# Ranking minibinder variants against a response regulatory domain-containing protein

The target was a response regulatory domain-containing protein.

Target sequence: MTEMAKALLVDDRKDNLLALEAILQGLPVQSVAVESGEAALKRLLVDDFAVILLDAQMPDMDGFETASHIKRRERTRHVPIIFLTAADRDAQLALRGYAVGAVDYLTKPFDPWVLRAKVSIFVDLWTKSRQLAAQSEAVRAREAQWRSLAEAVDAATAQLRSDDPQARERAVELLEQARWRSGT

Starting minibinder: MKKKEKRILKKLQKRRIKDLSALIKQVKKSKSPKDALKIVEAYAEVAAVDRVYEIIEVKEELLED

The predicted pose of the binder on its target:
Amino acid sequence: MTEMAKALLVDDRKDNLLALEAILQGLPVQSVAVESGEAALKRLLVDDFAVILLDAQMPDMDGFETASHIKRRERTRHVPIIFLTAADRDAQLALRGYAVGAVDYLTKPFDPWVLRAKVSIFVDLWTKSRQLAAQSEAVRAREAQWRSLAEAVDAATAQLRSDDPQARERAVELLEQARWRSGT
Amino acid sequence: MKKKEKRILKKLQKRRIKDLSALIKQVKKSKSPKDALKIVEAYAEVAAVDRVYEIIEVKEELLED
């Protein structure tokens, strides 16, 4: 693998972050742990993440406020958010999660297998999306280069069919320009 | 773009420059524009086929890990 997916872990308690890192160990994902919503927002400015595990209840900026900020930014609003909450079946927390666009939530104490399964889904999706984007970009770049080459060959052919006494020299110039473009 | 992707594209770039350099050398060595035209037309026919296979190669190499 040339690039590994990252998961952003956001929880104000270090022991919770350590537990999450331990649960995710062995998955093809790099854990990045931060201790506040503000730190999460800063990290999202410089790194790309496959998924965010976000504690709902944190001092100062809670998880829902953090998620709202993430969803308002075009650069980060597509990143899946899974809330981690102590409240089970709390209708207001579910409505707040839905309102800010979270894709899932998980109540504490959570089953490590369930957490790994949910994270694996988003890691797989991120990896496949990256592979398709790279493939599409590479194919488009090669097609553009072939089109440029075909145009140069056609122009050289036209010169060679003309009555121009410098037809070969002009054809060489066209092909040399195509070679130079292929190198840049 | 990752190191693997850059390596594949650089490999194809070097191959293109090598093939074009050989074509240019053949055109310079030709005796007439008519002989040069035959050389360029033969290259164009091979290049059209190579275009298809090169695109397949890019797709296959970028999907392998």
């Amino acid at each position: 693998m040339t690039e590994m997916a990252k998961a952003l872990l956001v929880d104000d308690r270090k022991d919770n972050l350590l537990a999450l890192e331990a649960i995710l160990q062995g998955l093809p994902v790099q854990s990045v742990a931060v201790e506040s919503g503000e730190a999460a927002l800063k990290r999202l400015l410089v790194d790309d993440f496959a998924v965010i595990l976000l504690d709902a209840q944190m001092p100062d900026m809670d998880g829902f406020e953090t998620a709202s900020h993430i969803k308002r930014r075009e650069r980060t609003r597509h990143v899946p958010i899974i809330f981690l909450t102590a409240a089970d079946r709390d209708a207001q927390l579910a409505l707040r999660g839905y309102a800010v666009g979270a894709v899932d939530y998980l109540t504490k104490p959570f089953d490590p297998w369930v957490l790994r399964a949910k994270v694996s889904i988003f890691v797989d999706l991120w990896t496949k999306s990256r592979q398709l984007a790279a493939q599409s970009e590479a194919v488009r770049a090669r097609e553009a280069q072939w089109r440029s080459l075909a145009e140069a060959v056609d122009a050289a052919t036209a010169q060679l069919r003309s009555d121009d006494p410098q037809a070969r020299e002009r054809a060489v110039e066209l092909l040399e320009q195509a070679r130079w473009r292929s190198g840049t | 773009m990752k190191k693997k992707e850059k390596r594949i594209l650089k490999k194809l770039q070097k191959r293109r420059i090598k093939d074009l350099s050989a074509l240019i050398k053949q055109v310079k060595k030709s005796k007439s524009p008519k002989d040069a035209l035959k050389i360029v037309e033969a290259y164009a026919e091979v290049a059209a086929v190579d275009r298809v296979y090169e695109i397949i190669e890019v797709k296959e190499e970028l999907l392998e890990d």

All structures and outcomes here were computed, so each ranking reflects a prediction rather than a measurement.

## p.Lys28Glu

Lys28, in the binder's first helix, lay against target Val172 and formed a salt bridge with Glu176. With glutamate there, the design ranked lower, and the starting sequence remained the current lead. No reliable pose emerged, so the new contacts were unknown. An acid facing Glu176 probably turned attraction into repulsion.

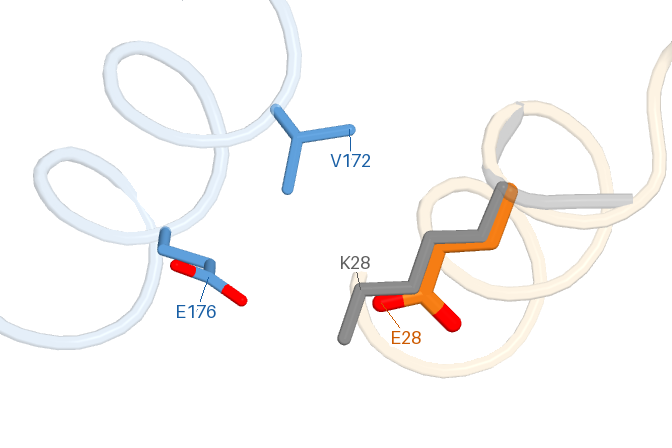
p.Lys28Glu overlaid on the earlier pose, with the old side chain gray, the new one orange, and target Val172 and Glu176 blue. These views use one predicted model apiece and draw its polar contacts as dashes; only those that persist from model to model count as bonds in the text.

## p.Pro33Gln

Pro33, early in the binder's second helix, rested against target Arg168. Glutamine was predicted to be advantageous, and this design became the current lead. Gln33 hydrogen-bonded to the target backbone at Leu160 and Ser162 and touched Leu160 and Ala167, while binder Ser30 gained a hydrogen bond to Arg168. Polar contacts that proline's ring cannot make may explain the gain.

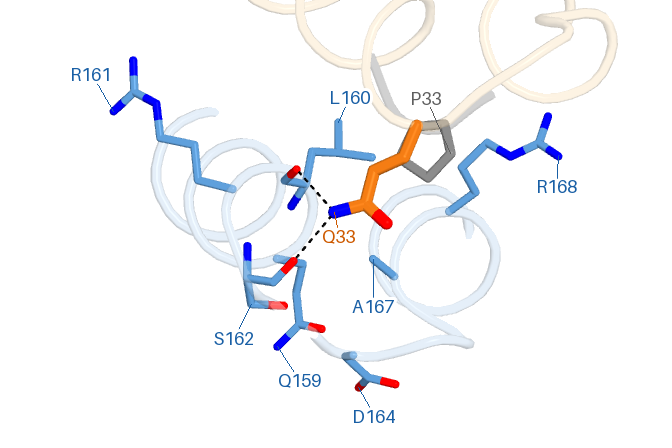
p.Pro33Gln near target Leu160, Ser162, Ala167 and Arg168.

## p.Lys2Glu

In the current lead, Lys2 of the binder's N-terminal loop touched target Thr2. The glutamate design ranked lower and was dropped. Glu2 only grazed target Thr2 and Ala134. Because the lysine had paired with target Glu3 in the starting model, the reversed charge may have been unwelcome there.

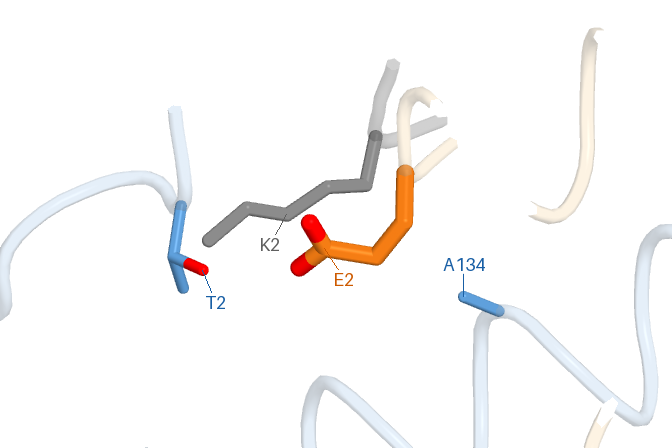
p.Lys2Glu with target Thr2 and Ala134.

## p.Leu12His

Leu12, in the binder's first helix, leaned on target Arg142. Histidine ranked higher and joined Gln33 in the current lead. His12 made no consistent target contact in this model. Binder Gln13 gained a hydrogen bond to the target's Gly183 backbone, and binder Arg16 another to Gln145, while binder Glu5 and Ala47 lost contacts. The benefit may have been indirect, since the histidine's own contacts did not explain it.

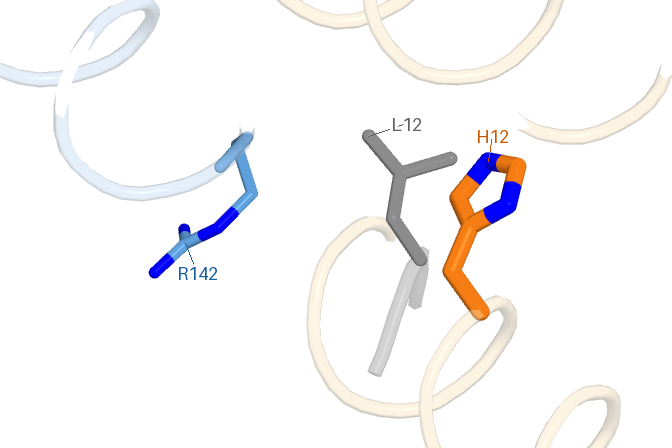
p.Leu12His beside target Arg142.

## p.Leu23Ile

Further along that helix, binder Leu23 met target Leu175. Isoleucine was predicted to be tolerated, but was not carried forward. Ile23 only brushed Leu175, and binder Gln13 lost its bond to the target's Gly183 backbone. Close packing at position 23 therefore seemed dispensable, at least with a similarly hydrophobic replacement.

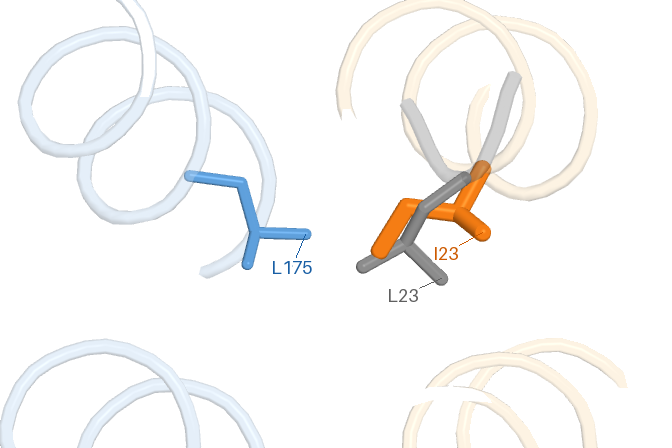
p.Leu23Ile beside target Leu175.

## p.Val40Phe

Val40, in the binder's second helix, made hydrophobic contact with target Leu160. Phenylalanine was predicted to be severely damaging, so valine stayed. The complex could not be modelled with confidence. A plausible reading is that the aromatic ring was too bulky for a space suited to valine.

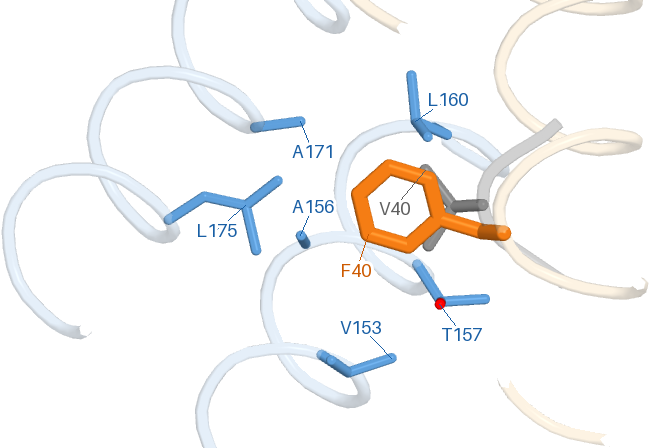
p.Val40Phe among target Val153, Thr157, Leu160 and Leu175.

## p.Glu54Ile

Glu54, also in the binder's second helix, hydrogen-bonded to target Trp146. The isoleucine design ranked far lower and was discarded. Ile54 lay against target Arg142 and Trp146, but its side chain could not accept a hydrogen bond. Binder Arg16 also lost contact with Trp146, and binder Ile55 with Arg142 and Glu143. Hydrophobic contact apparently could not replace a carboxylate beside the target's indole NH and positively charged arginine.

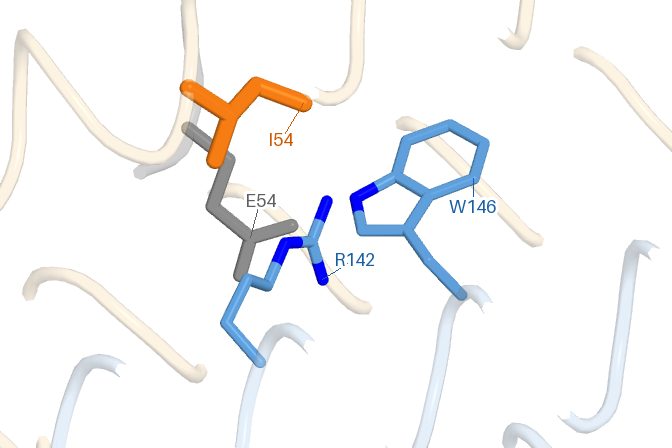
p.Glu54Ile with target Arg142 and Trp146.

## p.Asp65Leu

The binder's C-terminal Asp65 hydrogen-bonded through its backbone to target Gln131. Mutation to leucine left the ranking about level, and the current lead stood. Leu65 rested against Gln131 instead, suggesting that this chain end depended little on the kind of contact it made.

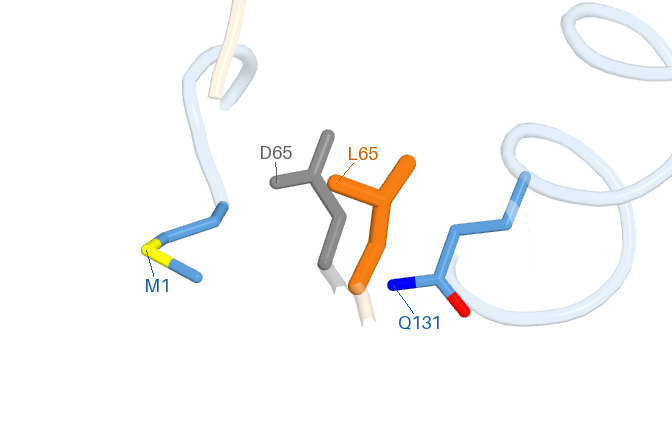
p.Asp65Leu with target Met1 and Gln131.

## p.Leu20Ile

Leu20, in the binder's first helix, sat against target Leu149 and Arg179. The isoleucine design ranked about the same and was not adopted. Ile20 kept the same partners, so this site appeared to accept either branching pattern in a hydrophobic side chain of that size.

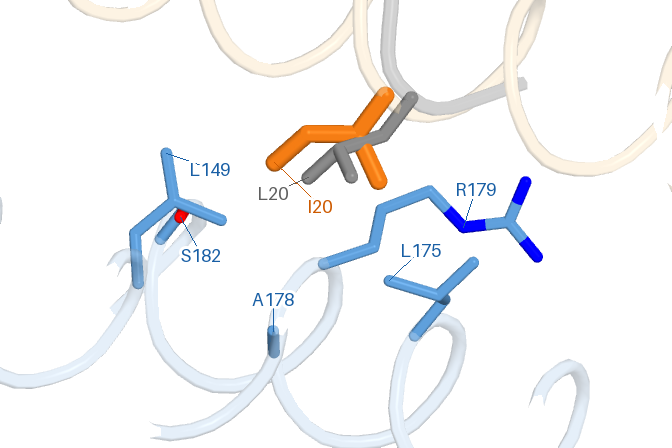
p.Leu20Ile among target Leu149, Leu175 and Arg179.

## p.Arg16Trp

On the same helix, binder Arg16 hydrogen-bonded to target Gln145 and touched Trp146. Tryptophan was predicted to be tolerated, and the current lead kept arginine. Trp16 spread across target Gln145, Trp146, Leu149 and Ser182. Elsewhere, binder Met1, Leu9 and Leu20 gained contacts, while Gln13, Ile17 and Leu37 lost some. The broader packing may simply have offset those losses and the missing bond to Gln145.

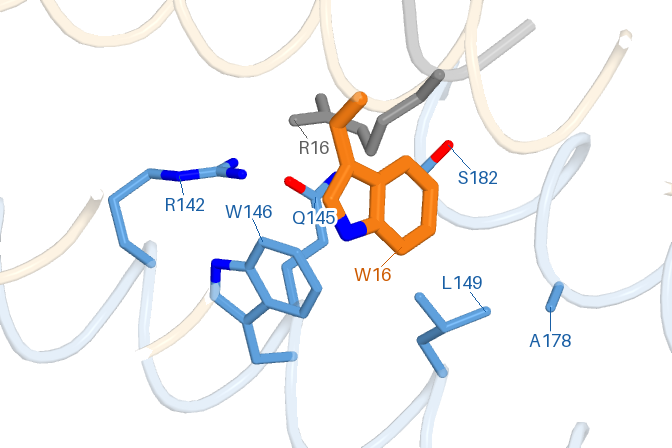
p.Arg16Trp among target Gln145, Trp146, Leu149 and Ser182.

## p.Arg51Met

Arg51, in the binder's second helix, formed a salt bridge with target Glu143 and lay against Trp146. Methionine made little difference to the ranking and was not retained. Met51 preserved the Trp146 contact without the salt bridge, and binder Ile17 reached target Gly183. Covering the tryptophan may have mattered more here than pairing charges.

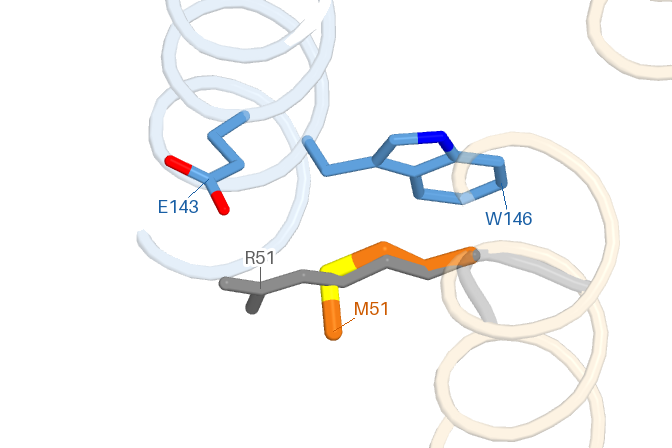
p.Arg51Met with target Glu143 and Trp146.

## p.Gln33Lys

Binder Gln33 bonded to the target backbone at Leu160 and Ser162 and touched Leu160 and Ala167. With lysine, the design ranked alongside the current lead without replacing it. Lys33 kept the Ser162 bond and Ala167 contact, and binder Ile17 gained contact with target Gly183. Another long hydrogen-bond donor could apparently stand in for glutamine.

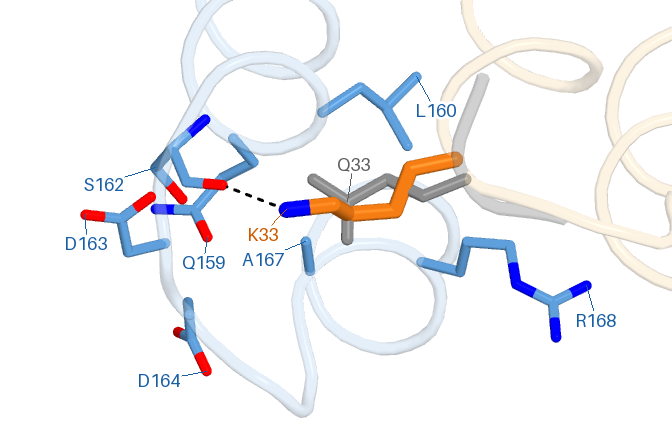
p.Gln33Lys near target Leu160, Ser162 and Ala167.

## p.Gln13Ile

Gln13, in the binder's first helix, hydrogen-bonded to the target backbone at Ser182 and Gly183. Isoleucine was predicted to be neutral, and glutamine stayed. Ile13 only skimmed target Arg142, Gln145 and Ser182. Binder Arg16 lost its bond to Gln145, while binder Leu9 gained contact with target Ala138. The bonds near the target's C-terminus probably contributed little, or were readily compensated.

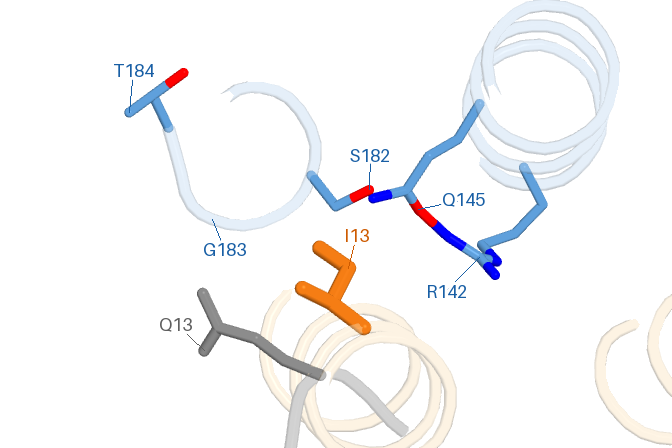
p.Gln13Ile with target Arg142, Gln145, Ser182 and Gly183.

## p.Gln33Asp

Binder Gln33 still held its bonds to the backbone of target Leu160 and Ser162. Aspartate ranked higher, and this design, retaining His12, became the current lead. Asp33 exchanged those bonds for a salt bridge with target Arg168.

Binder Met1 gained contact with target Glu137, and binder Lys2 paired with Glu3 while nearing the like-charged Arg130. Binder Gln13, Arg16 and Ser30 lost hydrogen bonds. Pairing with Arg168, which proline, glutamine and lysine could not do by charge, was the likeliest reason for the gain.

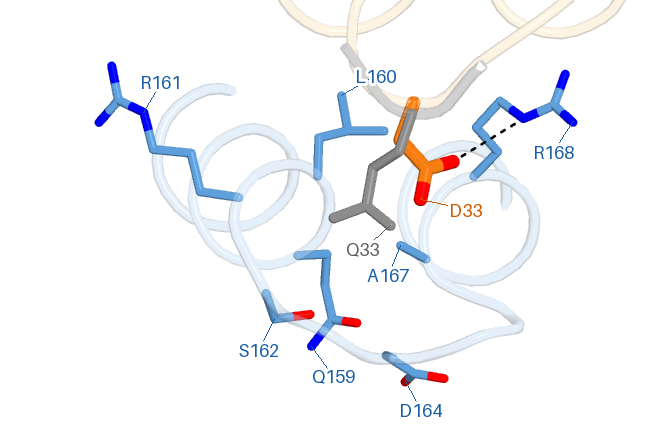
p.Gln33Asp near target Leu160, Ser162 and Arg168.

## p.Glu54Asp

In the current lead, binder Glu54 formed a salt bridge with target Arg142 and both touched and hydrogen-bonded to Trp146. Aspartate was predicted to be damaging and was rejected. Asp54 kept these interactions, and binder Ile55 gained contact with Arg142, but binder Met1, His12 and Asp50 lost touch with target Glu137, Arg142 and Trp146, respectively. The shorter acid may have reached its partners only by disturbing packing elsewhere.

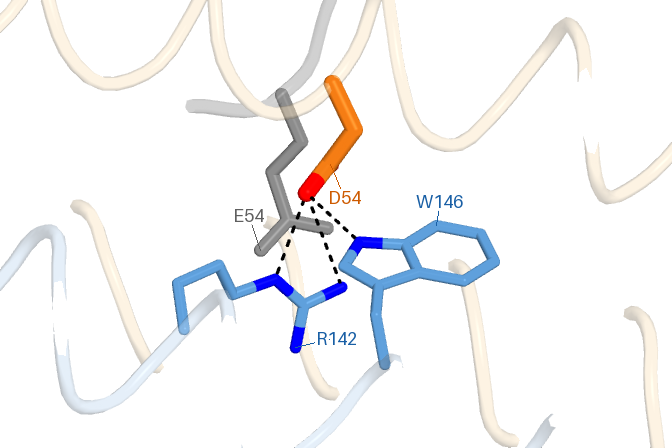
p.Glu54Asp with target Arg142 and Trp146.

## The best design: p.Leu12His/p.Pro33Asp

Final sequence: MKKKEKRILKKHQKRRIKDLSALIKQVKKSKSDKDALKIVEAYAEVAAVDRVYEIIEVKEELLED

This design ranked far higher than the start, and its interface was predicted with confidence. In its model, binder His12 rested against target Arg142, and binder Asp33 paired with Arg168.

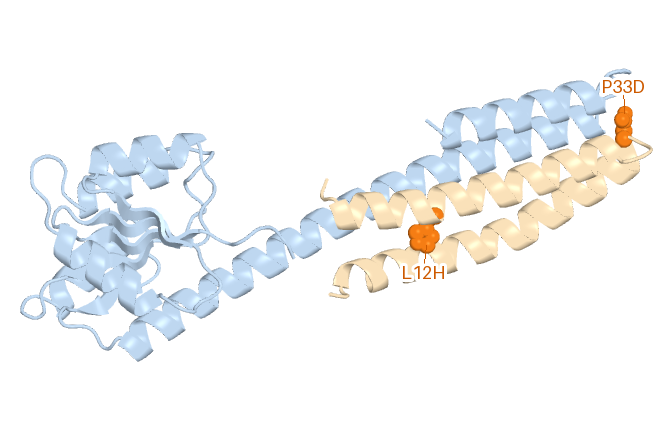
The whole final complex, with the target pale blue, the binder pale orange and the p.Leu12His/p.Pro33Asp side chains as orange spheres.

## What the predictions favored

The modelled interface rested on a hydrophobic strip, with binder Leu20, Ile24, Val27, Leu37, Val40 and Tyr43 covering target Val153, Leu160, Val172 and Leu175. Around it, the predictions favored complementary charges on the binder: lysine at 28 for target Glu176, aspartate at 33 for Arg168, and the full reach of glutamate at 54 for Arg142 and Trp146. Histidine was preferred to leucine at 12, for unclear reasons.

Binder positions 13, 16, 20, 23, 51 and 65 tolerated the replacements tried, without gain. The predictions argued against glutamate at 2 or 28, a bulky ring at 40, and a shorter or, especially, a hydrophobic side chain at 54.